# Reading a minibinder interface on an ArnR1-like protein

The target is an ArnR1-like winged helix-turn-helix domain-containing protein from a Candidatus Bathyarchaeota archaeon. The sequence used here may be just one domain of it.

Target sequence: MKKFRQSTRGEFIVDLSIRDCSKRRDKLQIIAEILGIARRNALKTQIMYRANLSFTQINDYLNFMLETHLLEKRTENGKDYYRATNNGVRYLQLYCALMDLLSSKDFKSEKLLESLPM

Starting minibinder, 74 residues: DEEIEELKRALRRLKRNAGSPGAVKDYERLKKRLLEIFIKYGANADKMEGAEELIEMMEEVREAIKEAERAAAQ

Here is the predicted structure of the unmutated complex.
């Protein structure tokens, strides 16, 4: 079973191959969580707290998500608010559907049943 | 991207051949390809419509394989 155990880079693209002993979230999961929190306007500190991110992590994720148009930023009264764009909501929907597909065990082959009489 | 179109073609072929030996293994392989594409392009707005269609096609192929397995069990 593969994990997010090595080759972590500054880039936000990670292999979603299975992790073994690790409880660490992969970057795609973190992006999805941020988008869920930011479905309504959210402050950076609200996102940081609810997604359990360090100061460095939140800045890296927000910069990436703004650059890729998953989030938009609006400044009101000196405070920065973040909100999922339509693309961000799409990403979240696709992420959820993808996770359902990856966890599915819908097939029983006639060949498998014949080879496992136990 | 060409990777998305290649995966679409492979999914259409697999749907037509859902009763073939190895269809389940092919489906699992194409799921991994979809994951790779999502990692690579999922944050890219230009690719999101393609990814959405791929997920729908994956579901259609899954159902076709399940149907073929039921038919073969009769």

The site is a mostly helical, hydrophobic strip of the target, running from L28, F64 and Y91 through L94, L98, L101 and L102 to F107 in a loop. The target's R90 and D106 add charges along the way. The binder covers this strip with helices 2 and 3 and the loop between them.

All structures and binding changes here are computed, and none is confirmed by measurement. Each design is made from and compared with the best so far, called the parent.

## The target's F107 loop and leucine strip

Is the Y27->L + R62->H design predicted to bind the target worse? Yes, worse, and the starting design remains the parent. There, the binder's Y27 (helix 2) and R62 (helix 3) both rest against target F107, and R62 forms a salt bridge with target D106. Leucine has no aromatic ring, and histidine is short and mostly uncharged. The new design has no reliable pose, so its contacts are unknown, and either replacement could be responsible.

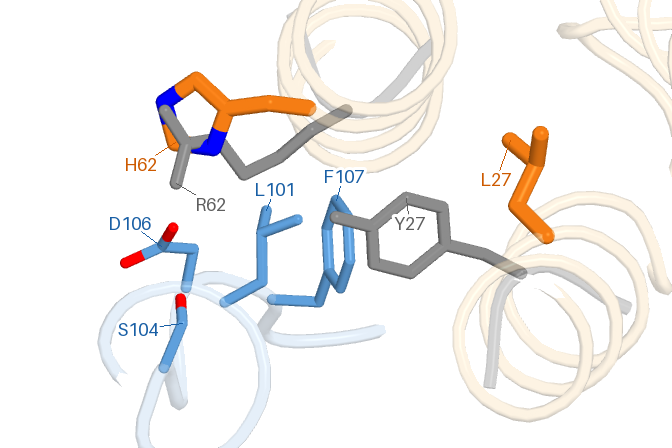
Y27->L + R62->H laid onto the parent's pose near target L101, S104, D106 and F107, with old side chains gray, new ones orange and target residues blue. The close-ups each come from a single predicted structure, whose polar contacts are dashed; some don't hold up in repeat predictions, and the text doesn't count them.

If we make L35->V + E36->R, is the binder expected to lose grip? No, its predicted grip tightens, and this design becomes the parent. On helix 2, the smaller V35 still meets target L102, while position 36 makes no lasting contact before or after. Elsewhere, binder I55 gains contact with target L98, and binder K31 loses a hydrogen bond to the backbone of target L101. Valine may let the helices settle differently, but its effect cannot be separated from the charge reversal.

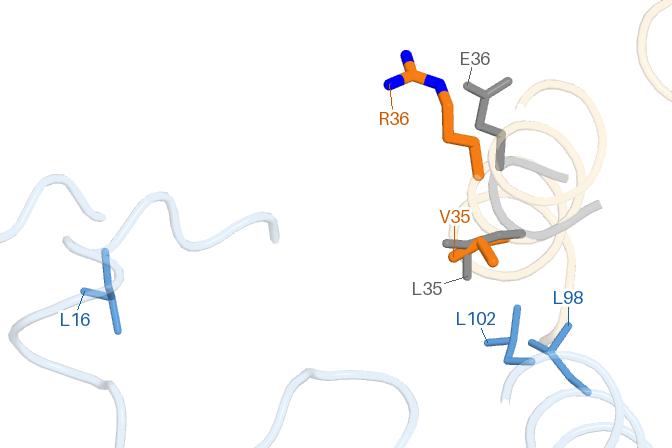
L35->V + E36->R, with target L16, L98 and L102.

## Helix 3 and the edges of the site

Is E49->D + A51->M tolerated without loss of predicted affinity? Yes, it even improves greatly, and both replacements carry forward. On helix 3, E49 only grazes target R90, whereas the shorter D49 forms a salt bridge with it. A51 has no steady partner, and M51 just reaches target L94. A better placed charge and extra hydrophobic cover are both plausible contributors.

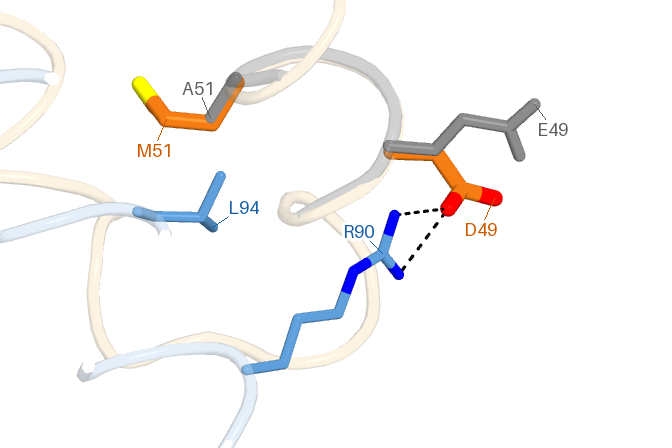
E49->D + A51->M, with target R90 and L94.

Will E28->Y + K66->Q bind worse in the model? No, about equally, so the parent stays. On helix 2, tyrosine removes a like-charge pairing with target E110, hydrogen bonds to it, and lies against target F107, E110 and L113. On helix 3, Q66 keeps the contact with target F107 and trades packing on target D106 for a hydrogen bond to its backbone. Binder K31 and R62 also gain contacts with D106. It all looks favorable, and the contacts do not explain why it brings no gain.

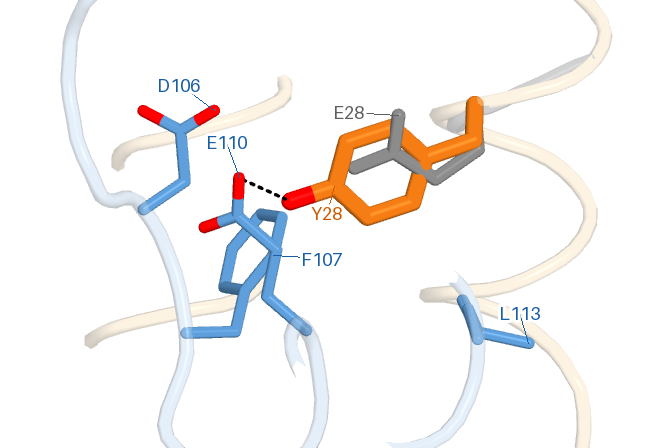
E28->Y with target D106, F107, E110 and L113, the old binder laid onto the new pose.

Would K32->R loosen the modelled grip? No, it stays about the same, and the parent is kept. This helix 2 position makes no steady target contact with either side chain, and the positive charge is preserved.

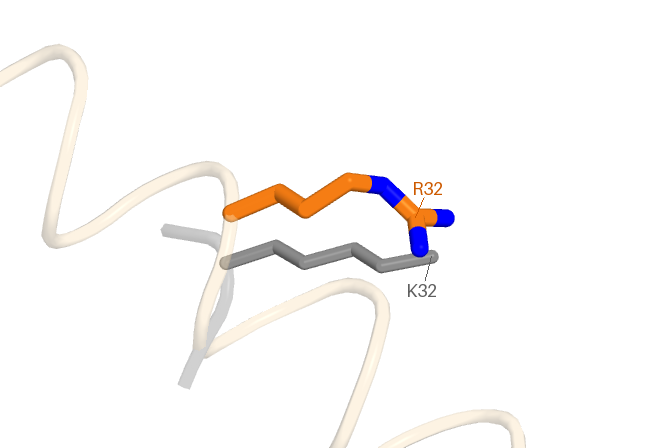
K32->R, with no target residue close enough to draw.

Can the binder take E52->I without losing predicted affinity? No, affinity is lost, and glutamate stays. On helix 3, E52 both leans on target L94 and forms a salt bridge with target R90. Isoleucine keeps only the hydrophobic contact, which suggests the charge matters even with binder D49 also serving R90.

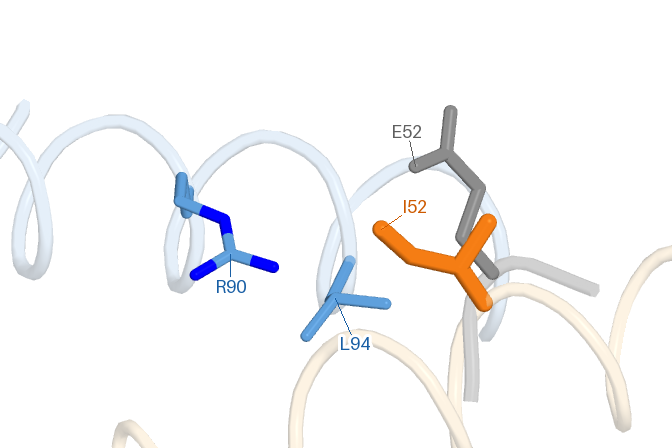
E52->I, with target R90 and L94.

## The connecting loop and the flanking helices

Is N44->P going to bind worse, as computed? Yes, far worse, and it is dropped. Neither residue at this binder loop position holds a target contact, so contacts offer no explanation. Proline restricts the backbone and lacks an amide hydrogen, which may disturb the turn between the helices.

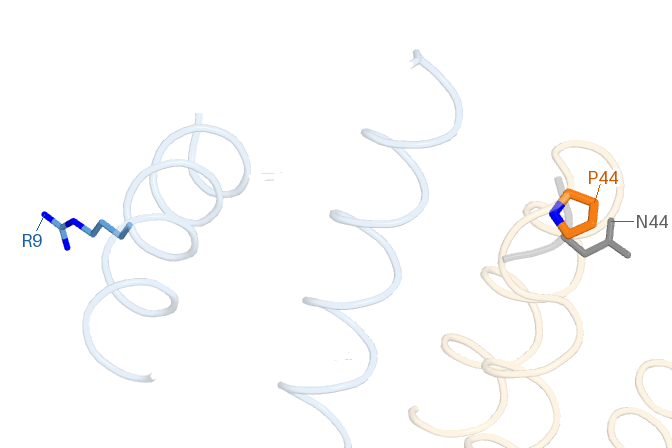
N44->P, with target R9.

With Y27->Q, is the binder predicted to lose grip? Yes, its grip loosens greatly, so tyrosine stays. Glutamine puts a flexible polar group where the binder's ring meets target F107, and no dependable pose emerges. Because this replacement comes alone, it points to Y27 itself as important, probably through aromatic packing.

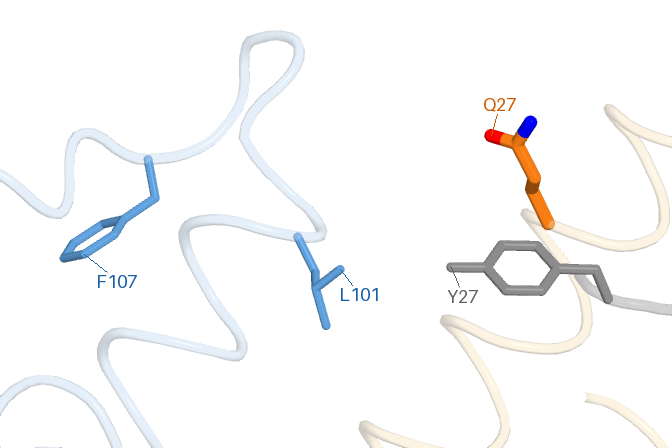
Y27->Q, with target L101 and F107.

Does predicted affinity survive M48->L + M58->L? No, it falls, and the parent stands. On helix 3, M48 spans target N87, R90, Y91 and L94, but leucine holds only the first two. L58 merely brushes target L101, which M58 sits firmly against. Binder R62 also gains packing on target D106 and loses a hydrogen bond to target S104. Shorter, branched leucine seems to lack methionine's reach, though either position could account for the loss.

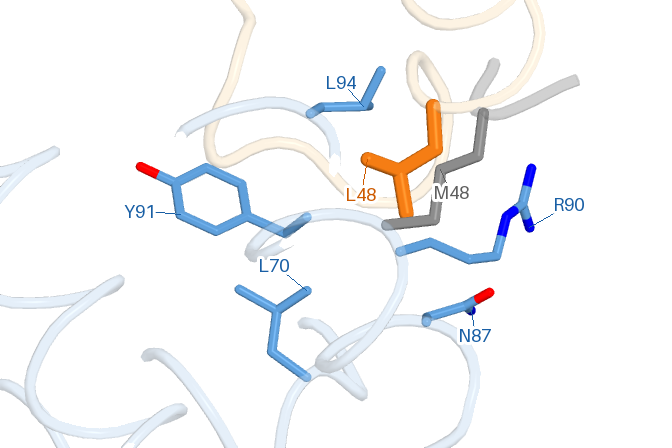
M48->L, with target L70, N87, R90, Y91 and L94.

Is A45->G expected to bind worse? No, better, and it becomes the parent. At the start of helix 3, alanine and glycine alike only skim target N87, so the contacts do not account for the gain. Glycine may allow a backbone shape that suits the exit from the loop.

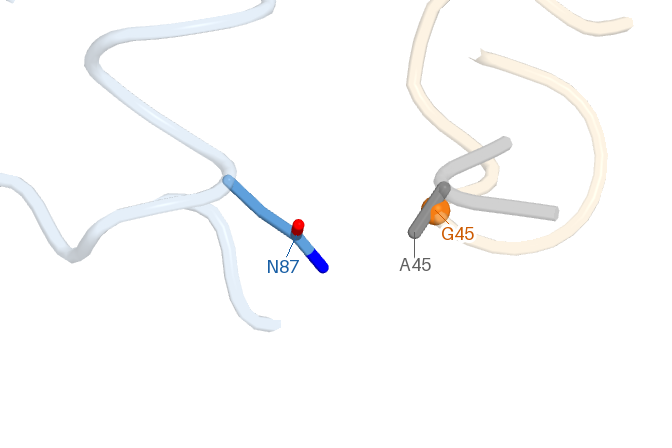
A45->G, with target N87.

## Around the target's F64, L94 and L101

Would K31->R + A43->E cost the binder grip in the model? Yes, a great deal, and neither is kept. In the parent, binder K31 on helix 2 lies across target L101 and L102, while A43 in the loop tucks against target F64 and T68. The design adds bulk at both spots and a charge at the second. Its pose is too uncertain to say which contacts fail.

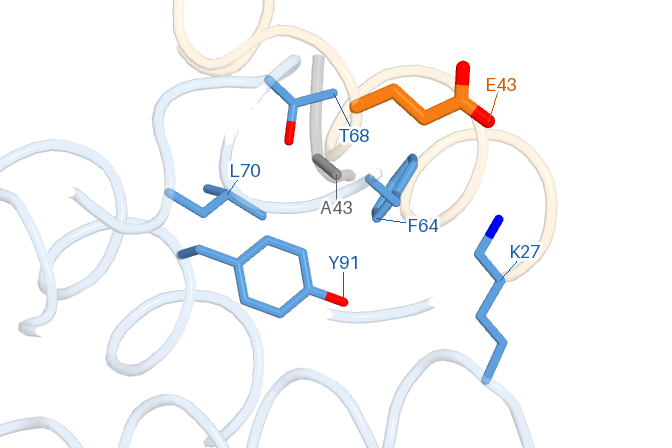
A43->E, with target K27, F64, T68, L70 and Y91.

Is K32->R + A43->E tolerated with predicted affinity intact? No, it drops sharply, and the parent stays. Binder R32 again has no steady partner. Glutamate gives up alanine's contacts with target F64 and T68 and only grazes target K27, while binder M48 loses target N87. Since K32->R alone made little difference on the previous parent, A43->E is the likelier cause, perhaps because it is too large for this spot.

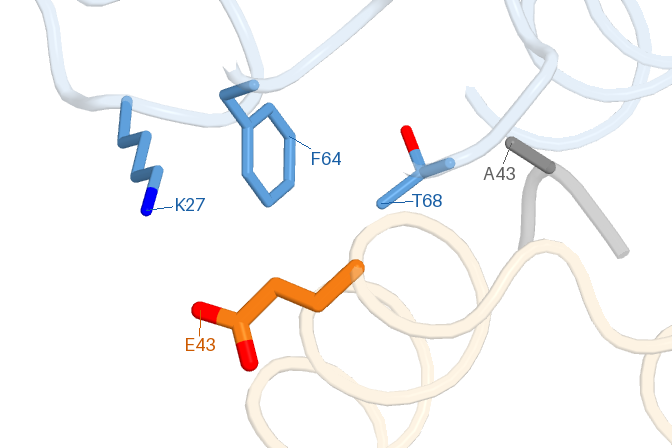
A43->E with target K27, F64 and T68, the old binder laid onto the new pose.

Is K32->R + M48->L predicted to bind worse? Yes, much worse, so it is set aside. Binder position 32 remains out of contact, and L48 again loses target Y91 and L94. Binder I55 shifts from target A97 toward L98 and L101, evidently without compensating. Suspicion falls on the leucine.

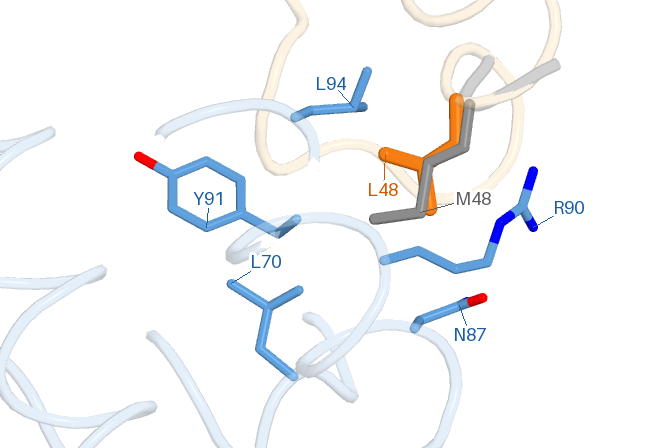
M48->L, with target L70, N87, R90, Y91 and L94.

If K32->R is made alone on this parent, does the computed grip loosen? No, it is about unchanged, and lysine is retained. The binder side chain still has no steady target contact, supporting the idea that its partners caused the losses in those paired designs.

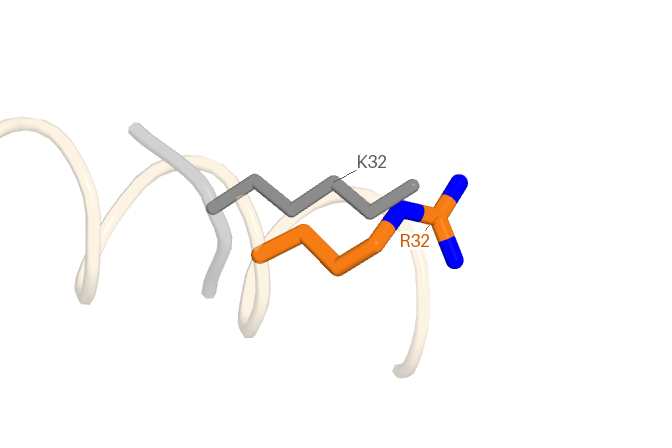
K32->R, with no target residue near enough to be shown.

Is A43->E + M48->L accepted without loss of modelled affinity? No, the loss is large, and the parent is unchanged. This time binder E43 touches target F64 and K27, forming a salt bridge with the lysine, but T68 is lost. L48 again misses target Y91 and L94. Binder K31, M51 and I55 gain contacts with the target's L101 backbone, L94 and L98, respectively. Neither these nor the salt bridge rescue the pair.

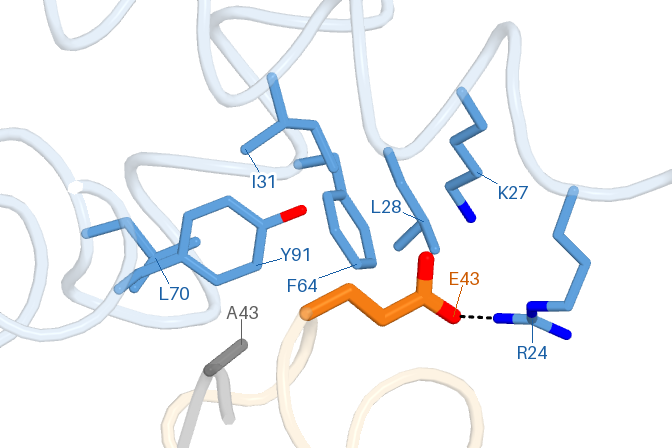
A43->E, with target R24, K27, L28, I31, F64, L70 and Y91.

Will K31->R bind worse, by prediction? Yes, worse, so lysine stays. Binder R31 keeps target L102 and hydrogen bonds to the backbone of target L101, but no longer packs against that leucine. Lysine's slim hydrocarbon chain may cover this patch better, and the added hydrogen bond does not appear to repay the difference.

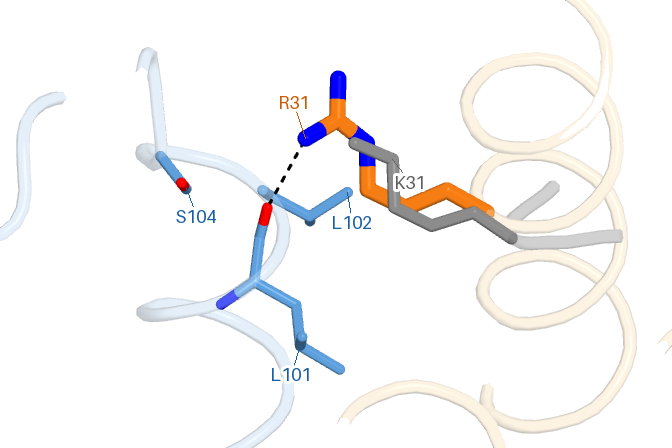
K31->R, with target L101, L102 and S104.

Would M48->L by itself weaken the predicted grip? Yes, severely, and methionine stays. Here binder L48 reaches target N87, R90 and Y91 but not L94. Binder I55 also loses target A97, while K31 gains a hydrogen bond to the target's L101 backbone. Leucine alone is enough for a large setback, and L94 is the contact it misses in every design, suggesting that methionine's reach is what counts.

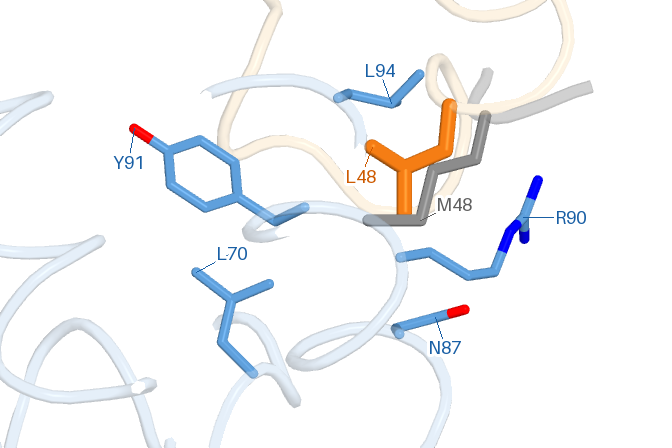
M48->L, with target L70, N87, R90, Y91 and L94.

## Back at the target's D106 and F107

Is Y27->I + R62->N tolerated without loss of predicted affinity? No, much is lost, and the parent stands. Isoleucine removes the binder's ring beside target F107, and short, neutral asparagine cannot form a salt bridge with target D106. No trustworthy pose is found, as in every design that replaces Y27. R62 is never replaced alone, so its share is unknown.

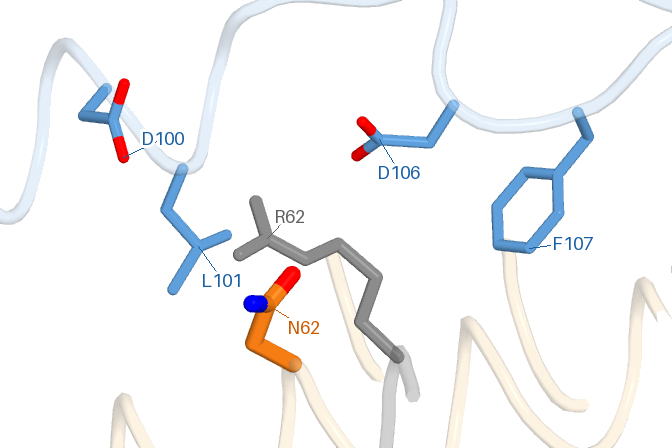
Y27->I + R62->N laid onto the parent's pose, with target D100, L101, D106 and F107.

## What this target wants from a binder

The best design carries L35->V + E36->R + E49->D + A51->M + A45->G. It has a confidently modelled interface and is predicted to bind far better than the start.

Final sequence: DEEIEELKRALRRLKRNAGSPGAVKDYERLKKRLVRIFIKYGANGDKMDGMEELIEMMEEVREAIKEAERAAAQ

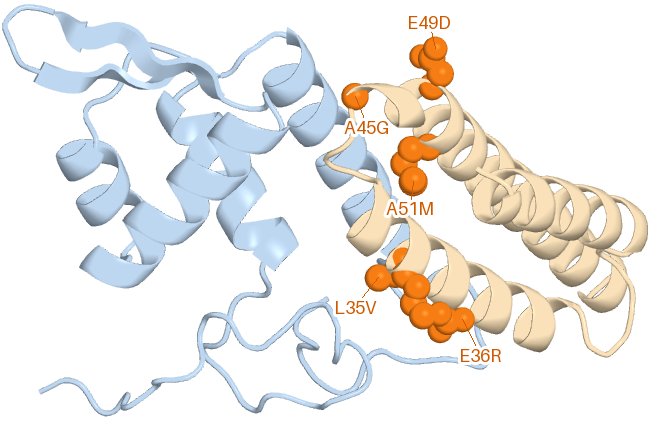
The whole final complex, with the target pale blue, the binder pale orange and side chains that differ from the start as orange spheres.

The predictions favor hydrophobic cover along the strip, with an aromatic Y27 against target F107 and a long, flexible M48 reaching target Y91 and L94. Between them, lysine suits binder position 31 better than arginine, and V35 and M58 meet target L102 and L101. Binder F38 contacts target L28, Y91, L94, Y95 and L98 and looks central, although, like L34 and I55, it is never replaced.

At the edges, they favor acidic side chains facing target R90, namely E52 and probably D49, which arrives together with M51. The binder's R62 pairs with target D106 and seems worth keeping. Around the binder's loop, they favor a small A43 against target F64 and T68, and glycine at 45.

The replacements to avoid, on these predictions, are proline at binder position 44, leucine at 48, loss of the ring at 27 or the charge at 52, and probably glutamate at 43. Position 32 accepts lysine or arginine, and extra contacts at 28 and 66 together bring no computed benefit.